# Designing an antibody Fv against a LysR-family regulator

The target is a LysR-family transcriptional regulator from Gammaproteobacteria.

Target sequence: MDQLRAIKYFSKVVETGSFTKAANAFKVPPSSLSRRVSDLEKSLGATLLKRSTRIVKLTEVGQVYYDDMQQVLDQIEQSKETVRSYQTTPMGRLRISSMVGFGEKNTATTVG

Starting Fv, numbered sequentially along each chain: VH: EVQLQQSGPVLVKPGASVKISCKASGYGFYNSVTHWVRQSNGKSLEWIGRISASDLDTSYKHNFKDKASLTVDKSSSTAYMELHSLTSEDSAVYYCARLLNFYWGQGTTLTVSS VL: QAVVTQESALTTSPGETVTLTCRSSTGAITDAYQVNWVQEKPDHLFTGLIAGTTIRNPGVPARFSGSLIGDKAALTITGAQTEDEAIYFCALRLEDPWVFGGGTKLTVL

Folding the sequences together gives this model.
């Protein structure tokens, strides 16, 4: 839970180039956001961001992590959309086609 | 591997508006930042603005604040740029890009001719 | 407002090392800048080469490297190839907006 939030914080800092702008987007203090990103770096044993007094920039390993995490965050969002579509559709055939022994039924909702 | 696929070329008269699309295939749209850039006279590149798909946050170059409107549609993985009150000086090739992820769209040629 | 200046054209030969530069009108390009390099090949084919001053796009040949040299950002091609003939843009950001240079046309003869 806390790791996912730290990854989102890190990604927003990269996107905006600013701890302050990233903190404002999440409605948290800049010092709290900065600490969460530092804790993430500590847990990875790597520095993801070069910091100056004003501007932040990715390190080489930070770029790799950022690129990988965009895929992870995207998959999380896609999974949420899949769950939501099942709640509005009686049976999401295509959403459950990867479930062995279940996805054979024609009563499932088709993806259009 | 991400591909950015833009809508086709557009020919319009002065005063018109146009909406250019940038469809992402692959992964990474939901947290992506789409940048828009134009290339005038086949030479100079000019940054127009960016939009964050996750929270719809935008930033525009000052001279484009009244010219361009950036939006996204998460369900279709598509970013849009609408250009308003077009003049012949807006004739250019317009690109979407993910500048921090090295991806560029193929460009959309806009011709504004009276 | 900032103006970003590049050499308008450079000529090199296969196997030679060539360095393209990028200069800001507002002062030195320090490590605080986001510096990107982009290659344009015929038919409007844009490829991102370098981000964050030094970080090479995966799949871009190792002969391309980015650095800071004095007050400028630099793209160095070590052992240029004929397929490197292209237009190269630098793009700078301290805070939005990004500012592109005018581009350098590299000819490889």
């Amino acid at each position: 839970m806390d790791q996912l939030r730290a990854i989102k914080y890190f990604s927003k800092v990269v996107e905006t180039g600013s701890f302050t702008k990233a903190a404002n987007a999440f409605k948290v203090p800049p010092s709290s956001l900065s600490r969460r990103v530092s804790d993430l770096e500590k847990s990875l044993g790597a520095t993801l961001l070069k910091r100056s007094t004003r501007i932040v920039k990715l390190t080489e390993v930070g770029q790799v992590y950022y690129d990988d995490m965009q895929q992870v965050l995207d998959q999380i969002e896609q999974s949420k959309e899949t769950v939501r579509s099942y709640q509005t559709t009686p049976m999401g055939r295509l959403r459950i086609s990867s479930m062995v022994g279940f996805g054979e039924k024609n009563t499932a909702t088709t993806v259009g | 591997e991400v591909q950015l696929q833009q809508s086709g070329p557009v020919l319009v008269k002065p005063g018109a508006s146009v909406k250019i699309s940038c469809k992402a295939s692959g992964y990474g749209f939901y947290n992506s930042v789409t940048h828009w850039v134009r290339q005038s006279n086949g030479k100079s590149l000019e940054w127009i603005g960016r939009i964050s798909a996750s929270d719809l946050d935008t930033s525009y170059k000052h001279n484009f604040k009244d010219k361009a409107s950036l939006t996204v549609d998460k369900s279709s993985s598509t970013a849009y740029m609408e250009l308003h009150s077009l003049t012949s000086e807006d004739s250019a090739v317009y690109y979407c890009a993910r500048l921090l992820n090295f991806y560029w769209g193929q460009g959309t040629t806009l011709t504004v001719s009276s | 407002q900032a103006v970003v200046t590049q050499e308008s054209a450079l000529t090199t030969s296969p196997g030679e090392t060539v360095t393209l530069t990028c200069r800001s009108s507002t002062g030195a390009i320090t490590d605080a800048y986001q510096v990107n390099w982009v290659q344009e090949k015929p038919d409007h084919l844009f490829t991102g080469l370098i981000a964050g001053t030094t970080i090479r796009n995966p799949g871009v040949p190792a002969r391309f490297s980015g650095s800071l040299i004095g007050d400028k950002a630099a793209l160095t091609i070590t052992g240029a190839q004929t397929e490197d003939e292209a237009i190269y843009f630098c793009a700078l950001r301290l805070e939005d907006p990004w500012v592109f240079g005018g581009g350098t046309k590299l000819t490889v003869l």

All structures and binding effects here are computed rather than measured, so they may be mistaken.

## 1. VH Y30R

What happens when VH Y30R replaces an aromatic ring in CDR-H1 with a positive charge?

Result: Predicted affinity rises, and this becomes the best design so far. VH Y30 lies against target D74, E77, Q78 and E81, with its backbone hydrogen-bonded to D74. Arginine keeps these contacts and adds salt bridges to D74 and E81. Matching the charge of this acidic helix probably outweighs the loss of packing between VH Y27 and target Q71.

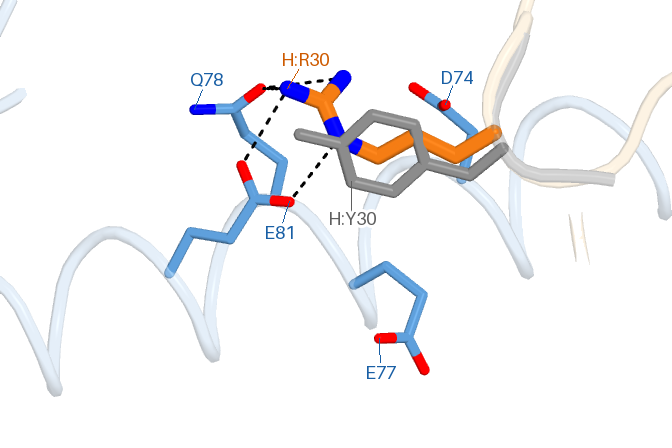
VH Y30R, with the old side chain in gray, the new one in orange, and target D74, E77, Q78 and E81 in blue. Only one of the repeated predictions is pictured each time, with dashes for its possible hydrogen bonds; the text follows the consensus of the predictions, so the two can differ.

## 2. VH N31Y and L100I

How does the design respond to VH N31Y in CDR-H1 together with VH L100I in CDR-H3?

Result: Predicted binding is improved, and both mutations are carried forward. VH Y31 retains the asparagine's contact with target L73 and adds a backbone hydrogen bond to Q70. VH I100 gives up a backbone hydrogen bond to target Q63, but its packing extends from V14 to L58, Q63 and Y66. VH R98 also gains a salt bridge to target D67. Fuller packing may help, although neither mutation can be credited alone.

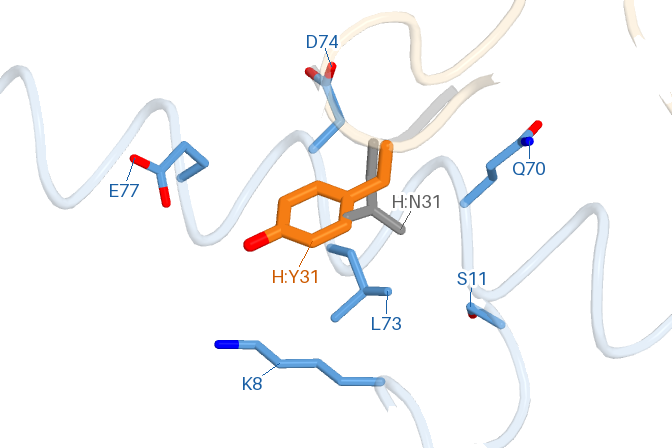
VH N31Y beside target K8, S11, Q70, L73, D74 and E77.

## 3. VL Y33H

What does VL Y33H do by placing a smaller, more polar ring in CDR-L1?

Result: The variant is a poorer predicted binder and is set aside. The backbone of VL Y33 hydrogen-bonds to target K57, whereas histidine makes no stable contact. VL D31 and T53 lose their hydrogen bonds to that lysine too, although VL R93 gains one to the backbone of target T16. The larger ring may help position the loop.

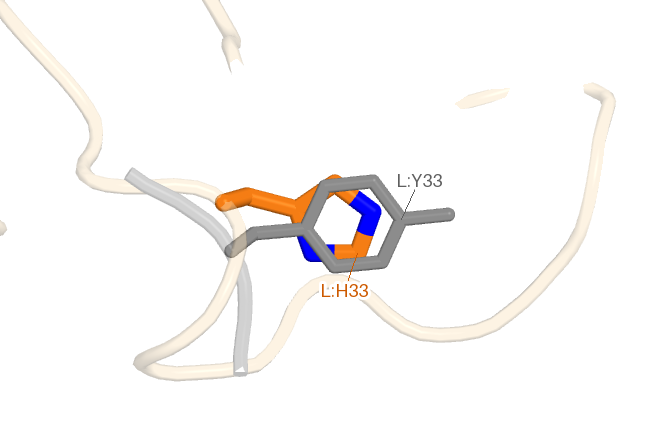
VL Y33H, with no target residue near enough to be drawn.

## 4. VH Y31I and S52V

What follows when VH Y31I and S52V put branched, nonpolar side chains into CDR-H1 and CDR-H2?

Result: Predicted affinity falls sharply, and neither mutation is kept. VH I31 rests against target Q70, L73 and D74 but lacks the backbone hydrogen bond that Y31 makes to Q70. VH S52 hydrogen-bonds to target E15, while valine, having no hydroxyl, only grazes K12. Either lost bond could contribute to the drop.

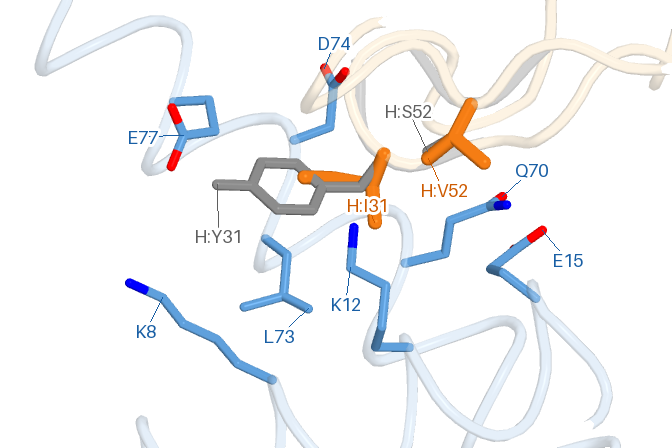
VH Y31I and S52V with target K8, K12, E15, Q70, L73, D74 and E77.

## 5. VH S52E and D55V

What is the effect of moving a negative charge within CDR-H2 through VH S52E and D55V?

Result: The pair is predicted to be strongly deleterious and is dropped. VH E52 takes over the salt bridge to target K12 from D55, and V55 scarcely reaches that lysine. The serine's hydrogen bond to target E15 disappears, as do the links from VH R98 to target D67 and Q70. Keeping one charge pair apparently cannot replace the wider polar network.

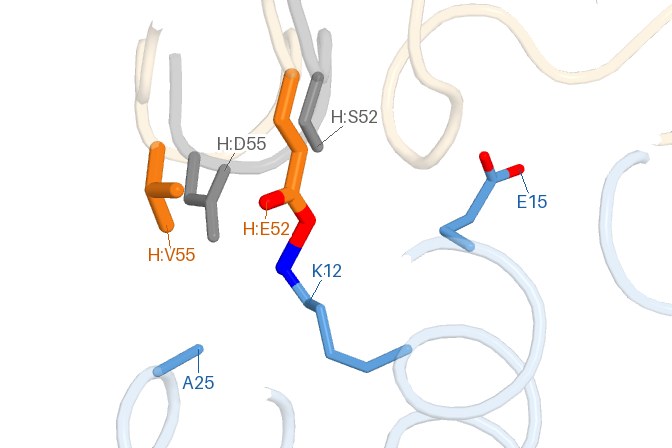
VH S52E and D55V near target K12, E15 and A25.

## 6. VL Q34W

How does CDR-L1 fare with the bulky ring introduced by VL Q34W?

Result: This is a better predicted binder and becomes the best design so far. VL Q34 contacts target K57 and hydrogen-bonds to the backbone of V56. Tryptophan gives up that bond and lies against both K57 and L58. Its broad ring plausibly suits the leucine and the nonpolar stem of the lysine on this strand. Elsewhere, VH Y31 gains a hydrogen bond to target E77.

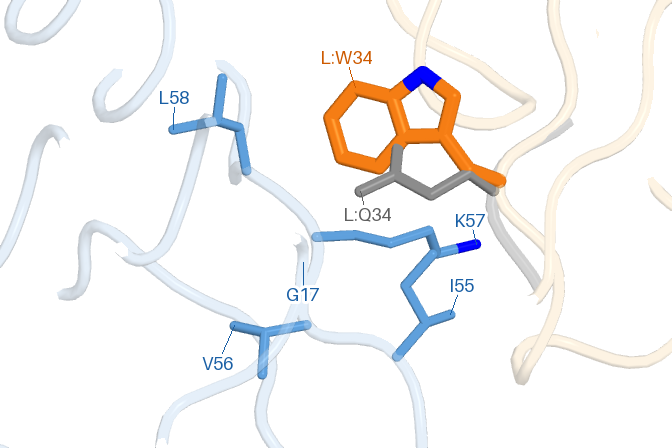
VL Q34W with target G17, I55, V56, K57 and L58.

## 7. VL A32V

What comes of adding a little nonpolar bulk to CDR-L1 with VL A32V?

Result: Predicted binding is reduced, so the variant is not kept. Alanine only brushes target T53 and I55, while valine packs against the latter. However, target K57 loses its salt bridge with VL D31 and its hydrogen bond with the VL Y33 backbone, and VH Y31 loses its bond to target E77. Here the extra packing seems to cost more than it returns.

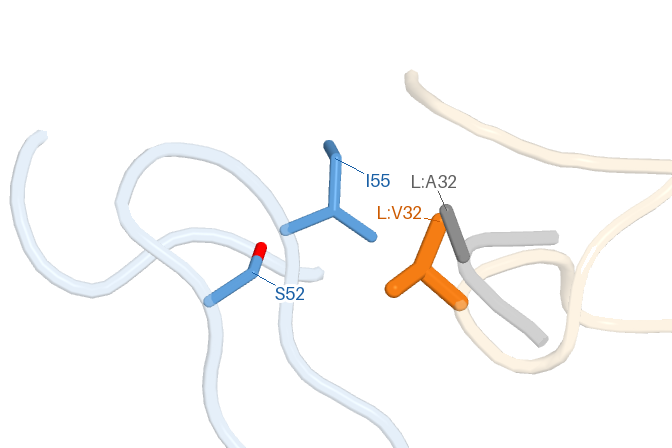
VL A32V near target S52 and I55, with the old binder laid onto the new pose.

## 8. VL R93Q

Does it matter if VL R93Q shortens a CDR-L3 side chain and removes its charge?

Result: Predicted affinity falls, and arginine stays. VL R93 hydrogen-bonds to the backbone of target E15 and lies against target I55. Glutamine retains only a glancing contact with that isoleucine. It can donate hydrogen bonds too, but probably lacks the reach needed here.

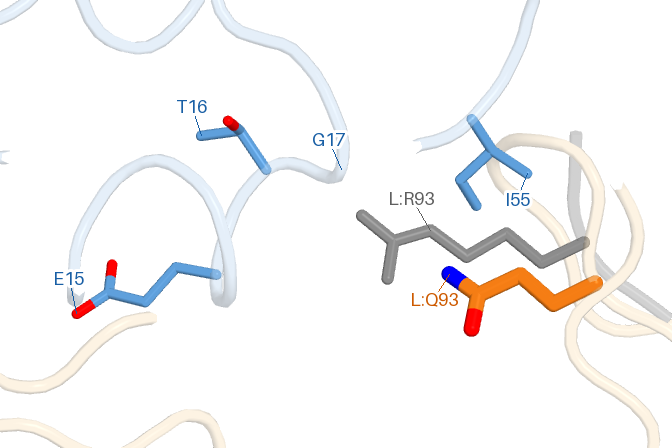
VL R93Q with target E15, T16, G17 and I55.

## 9. VL A32V and Y33H

How do the CDR-L1 neighbors VL A32V and Y33H behave in combination?

Result: Together they are predicted to be deleterious, and the best design so far stands. VL V32 again meets target I55, but H33 lacks the tyrosine's backbone hydrogen bond to target K57. Salt bridges from VL D31 to target K57 and from VH R98 to target D67 also break. A new one between VL E95 and target K21 appears insufficient to compensate.

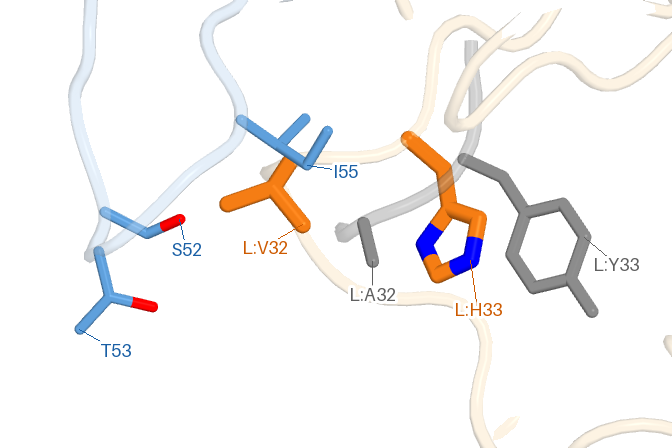
VL A32V and Y33H beside target S52, T53 and I55.

## 10. VH L56G and VL Y33H

What if VH L56G removes a CDR-H2 side chain while VL Y33H changes CDR-L1?

Result: The variant is a poorer predicted binder and is discarded. Neither leucine nor glycine at VH 56 contacts the target consistently. As in variant 3, target K57 loses its hydrogen bonds with VL residues 31, 33 and 53. The resemblance points toward histidine, though an effect of glycine cannot be excluded.

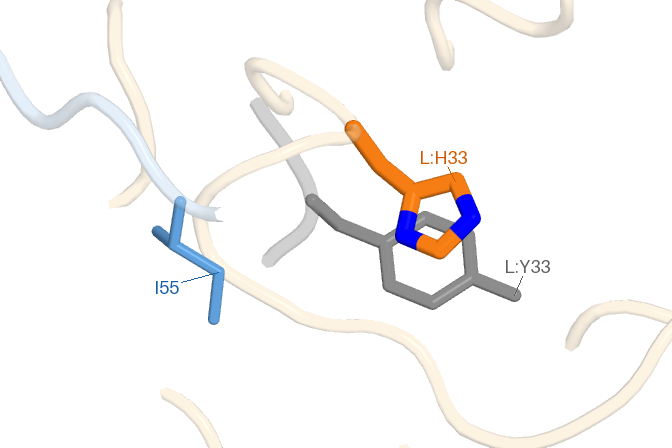
VL Y33H beside target I55.

## 11. VH Y31F

What changes when VH Y31F takes the hydroxyl off this CDR-H1 ring?

Result: Predicted binding is essentially unchanged, and tyrosine is retained. Phenylalanine loses the hydrogen bond to target E77, but preserves the backbone bond to Q70 and the packing against L73 and E77, adding contact with D74. The hydroxyl therefore seems dispensable.

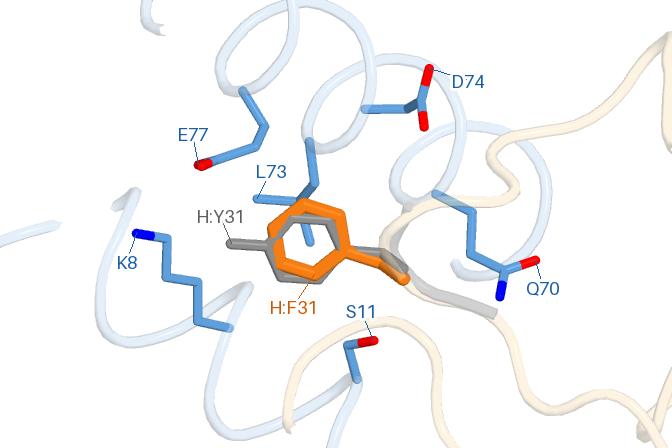
VH Y31F with target K8, S11, Q70, L73, D74 and E77.

## 12. VH G28L

How does CDR-H1 respond when VH G28L adds a side chain where there was none?

Result: Predicted affinity falls steeply, so glycine remains. VH G28 makes only faint contact with target Q70, Q71 and D74. Leucine packs against D74, but the backbone hydrogen bonds from VH R30 to target D74 and from VH Y31 to target Q70 are lost, along with the salt bridge from VH R98 to target D67. Glycine's small size or flexibility may let the loop sit close to the helix.

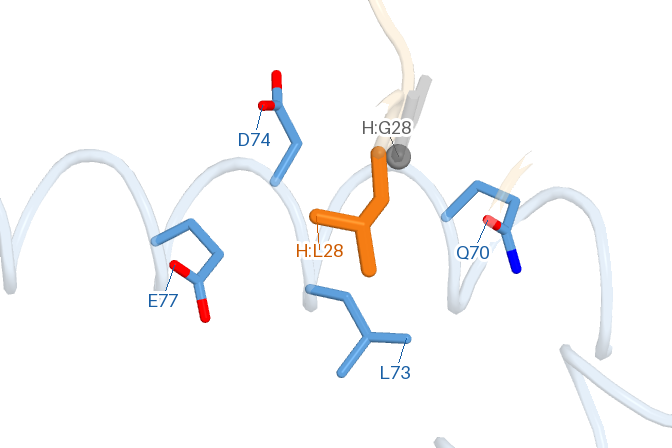
VH G28L near target Q70, L73, D74 and E77, with the old binder laid onto the new pose.

## 13. VL A32V and P97R

What happens when VL A32V in CDR-L1 is paired with VL P97R in CDR-L3?

Result: The pair is predicted to be beneficial, and both mutations join the best design so far. VL V32 packs against target I55, which alanine only brushed, and VL Y33 joins it, giving up its backbone bond to target K57. VL R93 gains a hydrogen bond to the backbone of target V14, and VL E95 a salt bridge to target K21.

Since A32V alone lowers predicted affinity, P97R makes the difference in this background. Yet neither proline nor arginine at VL 97 has a stable target contact. The effect is probably indirect, perhaps because removing the rigid proline lets CDR-L3 settle differently.

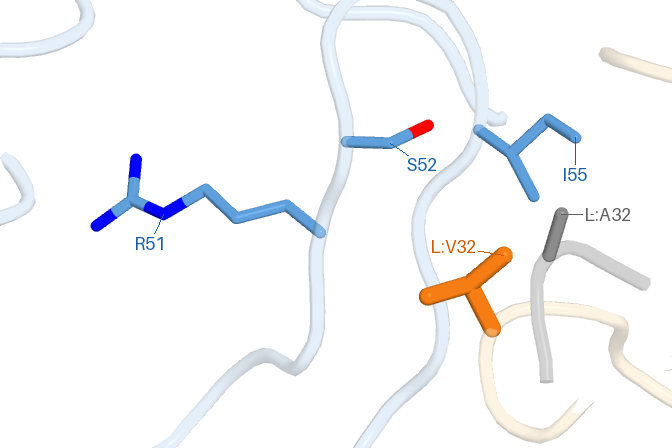
VL A32V near target R51, S52 and I55, with the old binder laid onto the new pose.

## 14. VL Y33F

What is the consequence of VL Y33F, which keeps the CDR-L1 ring but removes its hydroxyl?

Result: The mutation is predicted to be neutral and is not adopted. Phenylalanine rests against target I55 just as tyrosine now does, suggesting that the ring is what counts. New contacts from VH Y31 to target E77 and from VL V32 to target R51 bring no clear gain.

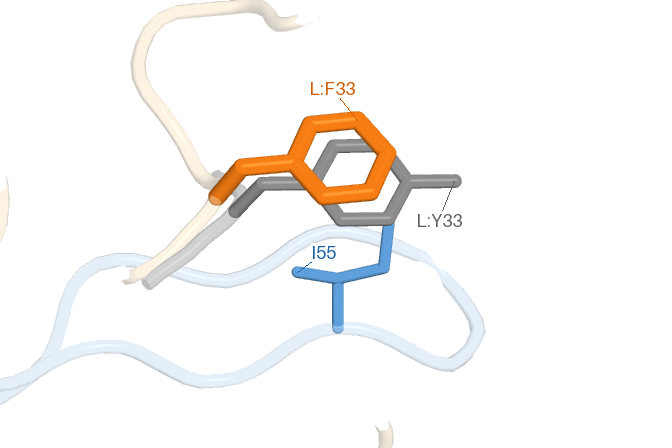
VL Y33F next to target I55.

## 15. VL Y33H and R93Q

How do VL Y33H in CDR-L1 and VL R93Q in CDR-L3 fare in this background?

Result: Predicted binding is reduced, and neither is carried forward. Histidine preserves the packing against target I55. Glutamine loses the arginine's hydrogen bonds to the backbone of target V14 and E15, merely skimming V14 and G17. That loss echoes variant 8, but each mutation has lowered predicted affinity on its own, so both may contribute.

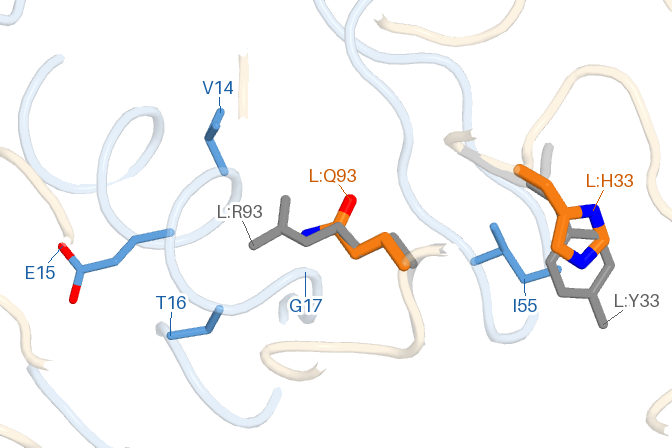
VL R93Q and Y33H with target V14, E15, T16, G17 and I55.

## The final design and what the target favors

The best design overall is variant 13, carrying VH Y30R, N31Y and L100I with VL A32V, Q34W and P97R. It is a far better predicted binder than the starting Fv, and its interface is modelled with confidence.

Final sequences: VH: EVQLQQSGPVLVKPGASVKISCKASGYGFRYSVTHWVRQSNGKSLEWIGRISASDLDTSYKHNFKDKASLTVDKSSSTAYMELHSLTSEDSAVYYCARLINFYWGQGTTLTVSS VL: QAVVTQESALTTSPGETVTLTCRSSTGAITDVYWVNWVQEKPDHLFTGLIAGTTIRNPGVPARFSGSLIGDKAALTITGAQTEDEAIYFCALRLEDRWVFGGGTKLTVL

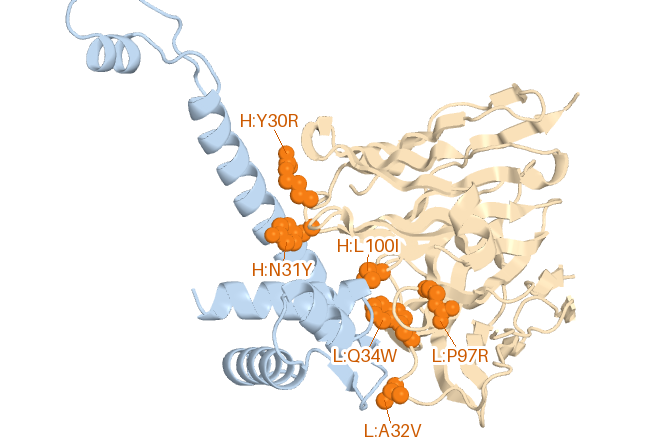
The final complex, with the target in pale blue, the binder in pale orange, and side chains that differ from the start as orange spheres.

Along the target's acidic helix, the predictions favor positive charge: VH R30 pairs with target D74 and E81, and VH R98 with target D67. They also favor an aromatic ring, tyrosine or phenylalanine, at VH 31 against target L73. Nonpolar VH I100 covers target L58 and Y66, although its benefit is not isolated. Facing target K12 and E15, the preferred arrangement is small and polar, with VH S52, S54 and D55.

Around target I55, K57 and L58, the predictions favor tryptophan at VL 34 and tyrosine or phenylalanine at VL 33, with acidic VL D31 paired to target K50 and K57. In CDR-L3, a long arginine at VL 93 reaches the backbone of target V14 and E15, while VL E95 and D96 pair with target K21. Valine at VL 32 is favored only in the company of VL P97R.

The predictions argue against bulk at VH 28, histidine at VL 33, glutamine at VL 93, and both mutation pairs that replace VH S52. Extra packing tends to be favored when the surrounding salt bridges and backbone hydrogen bonds largely survive.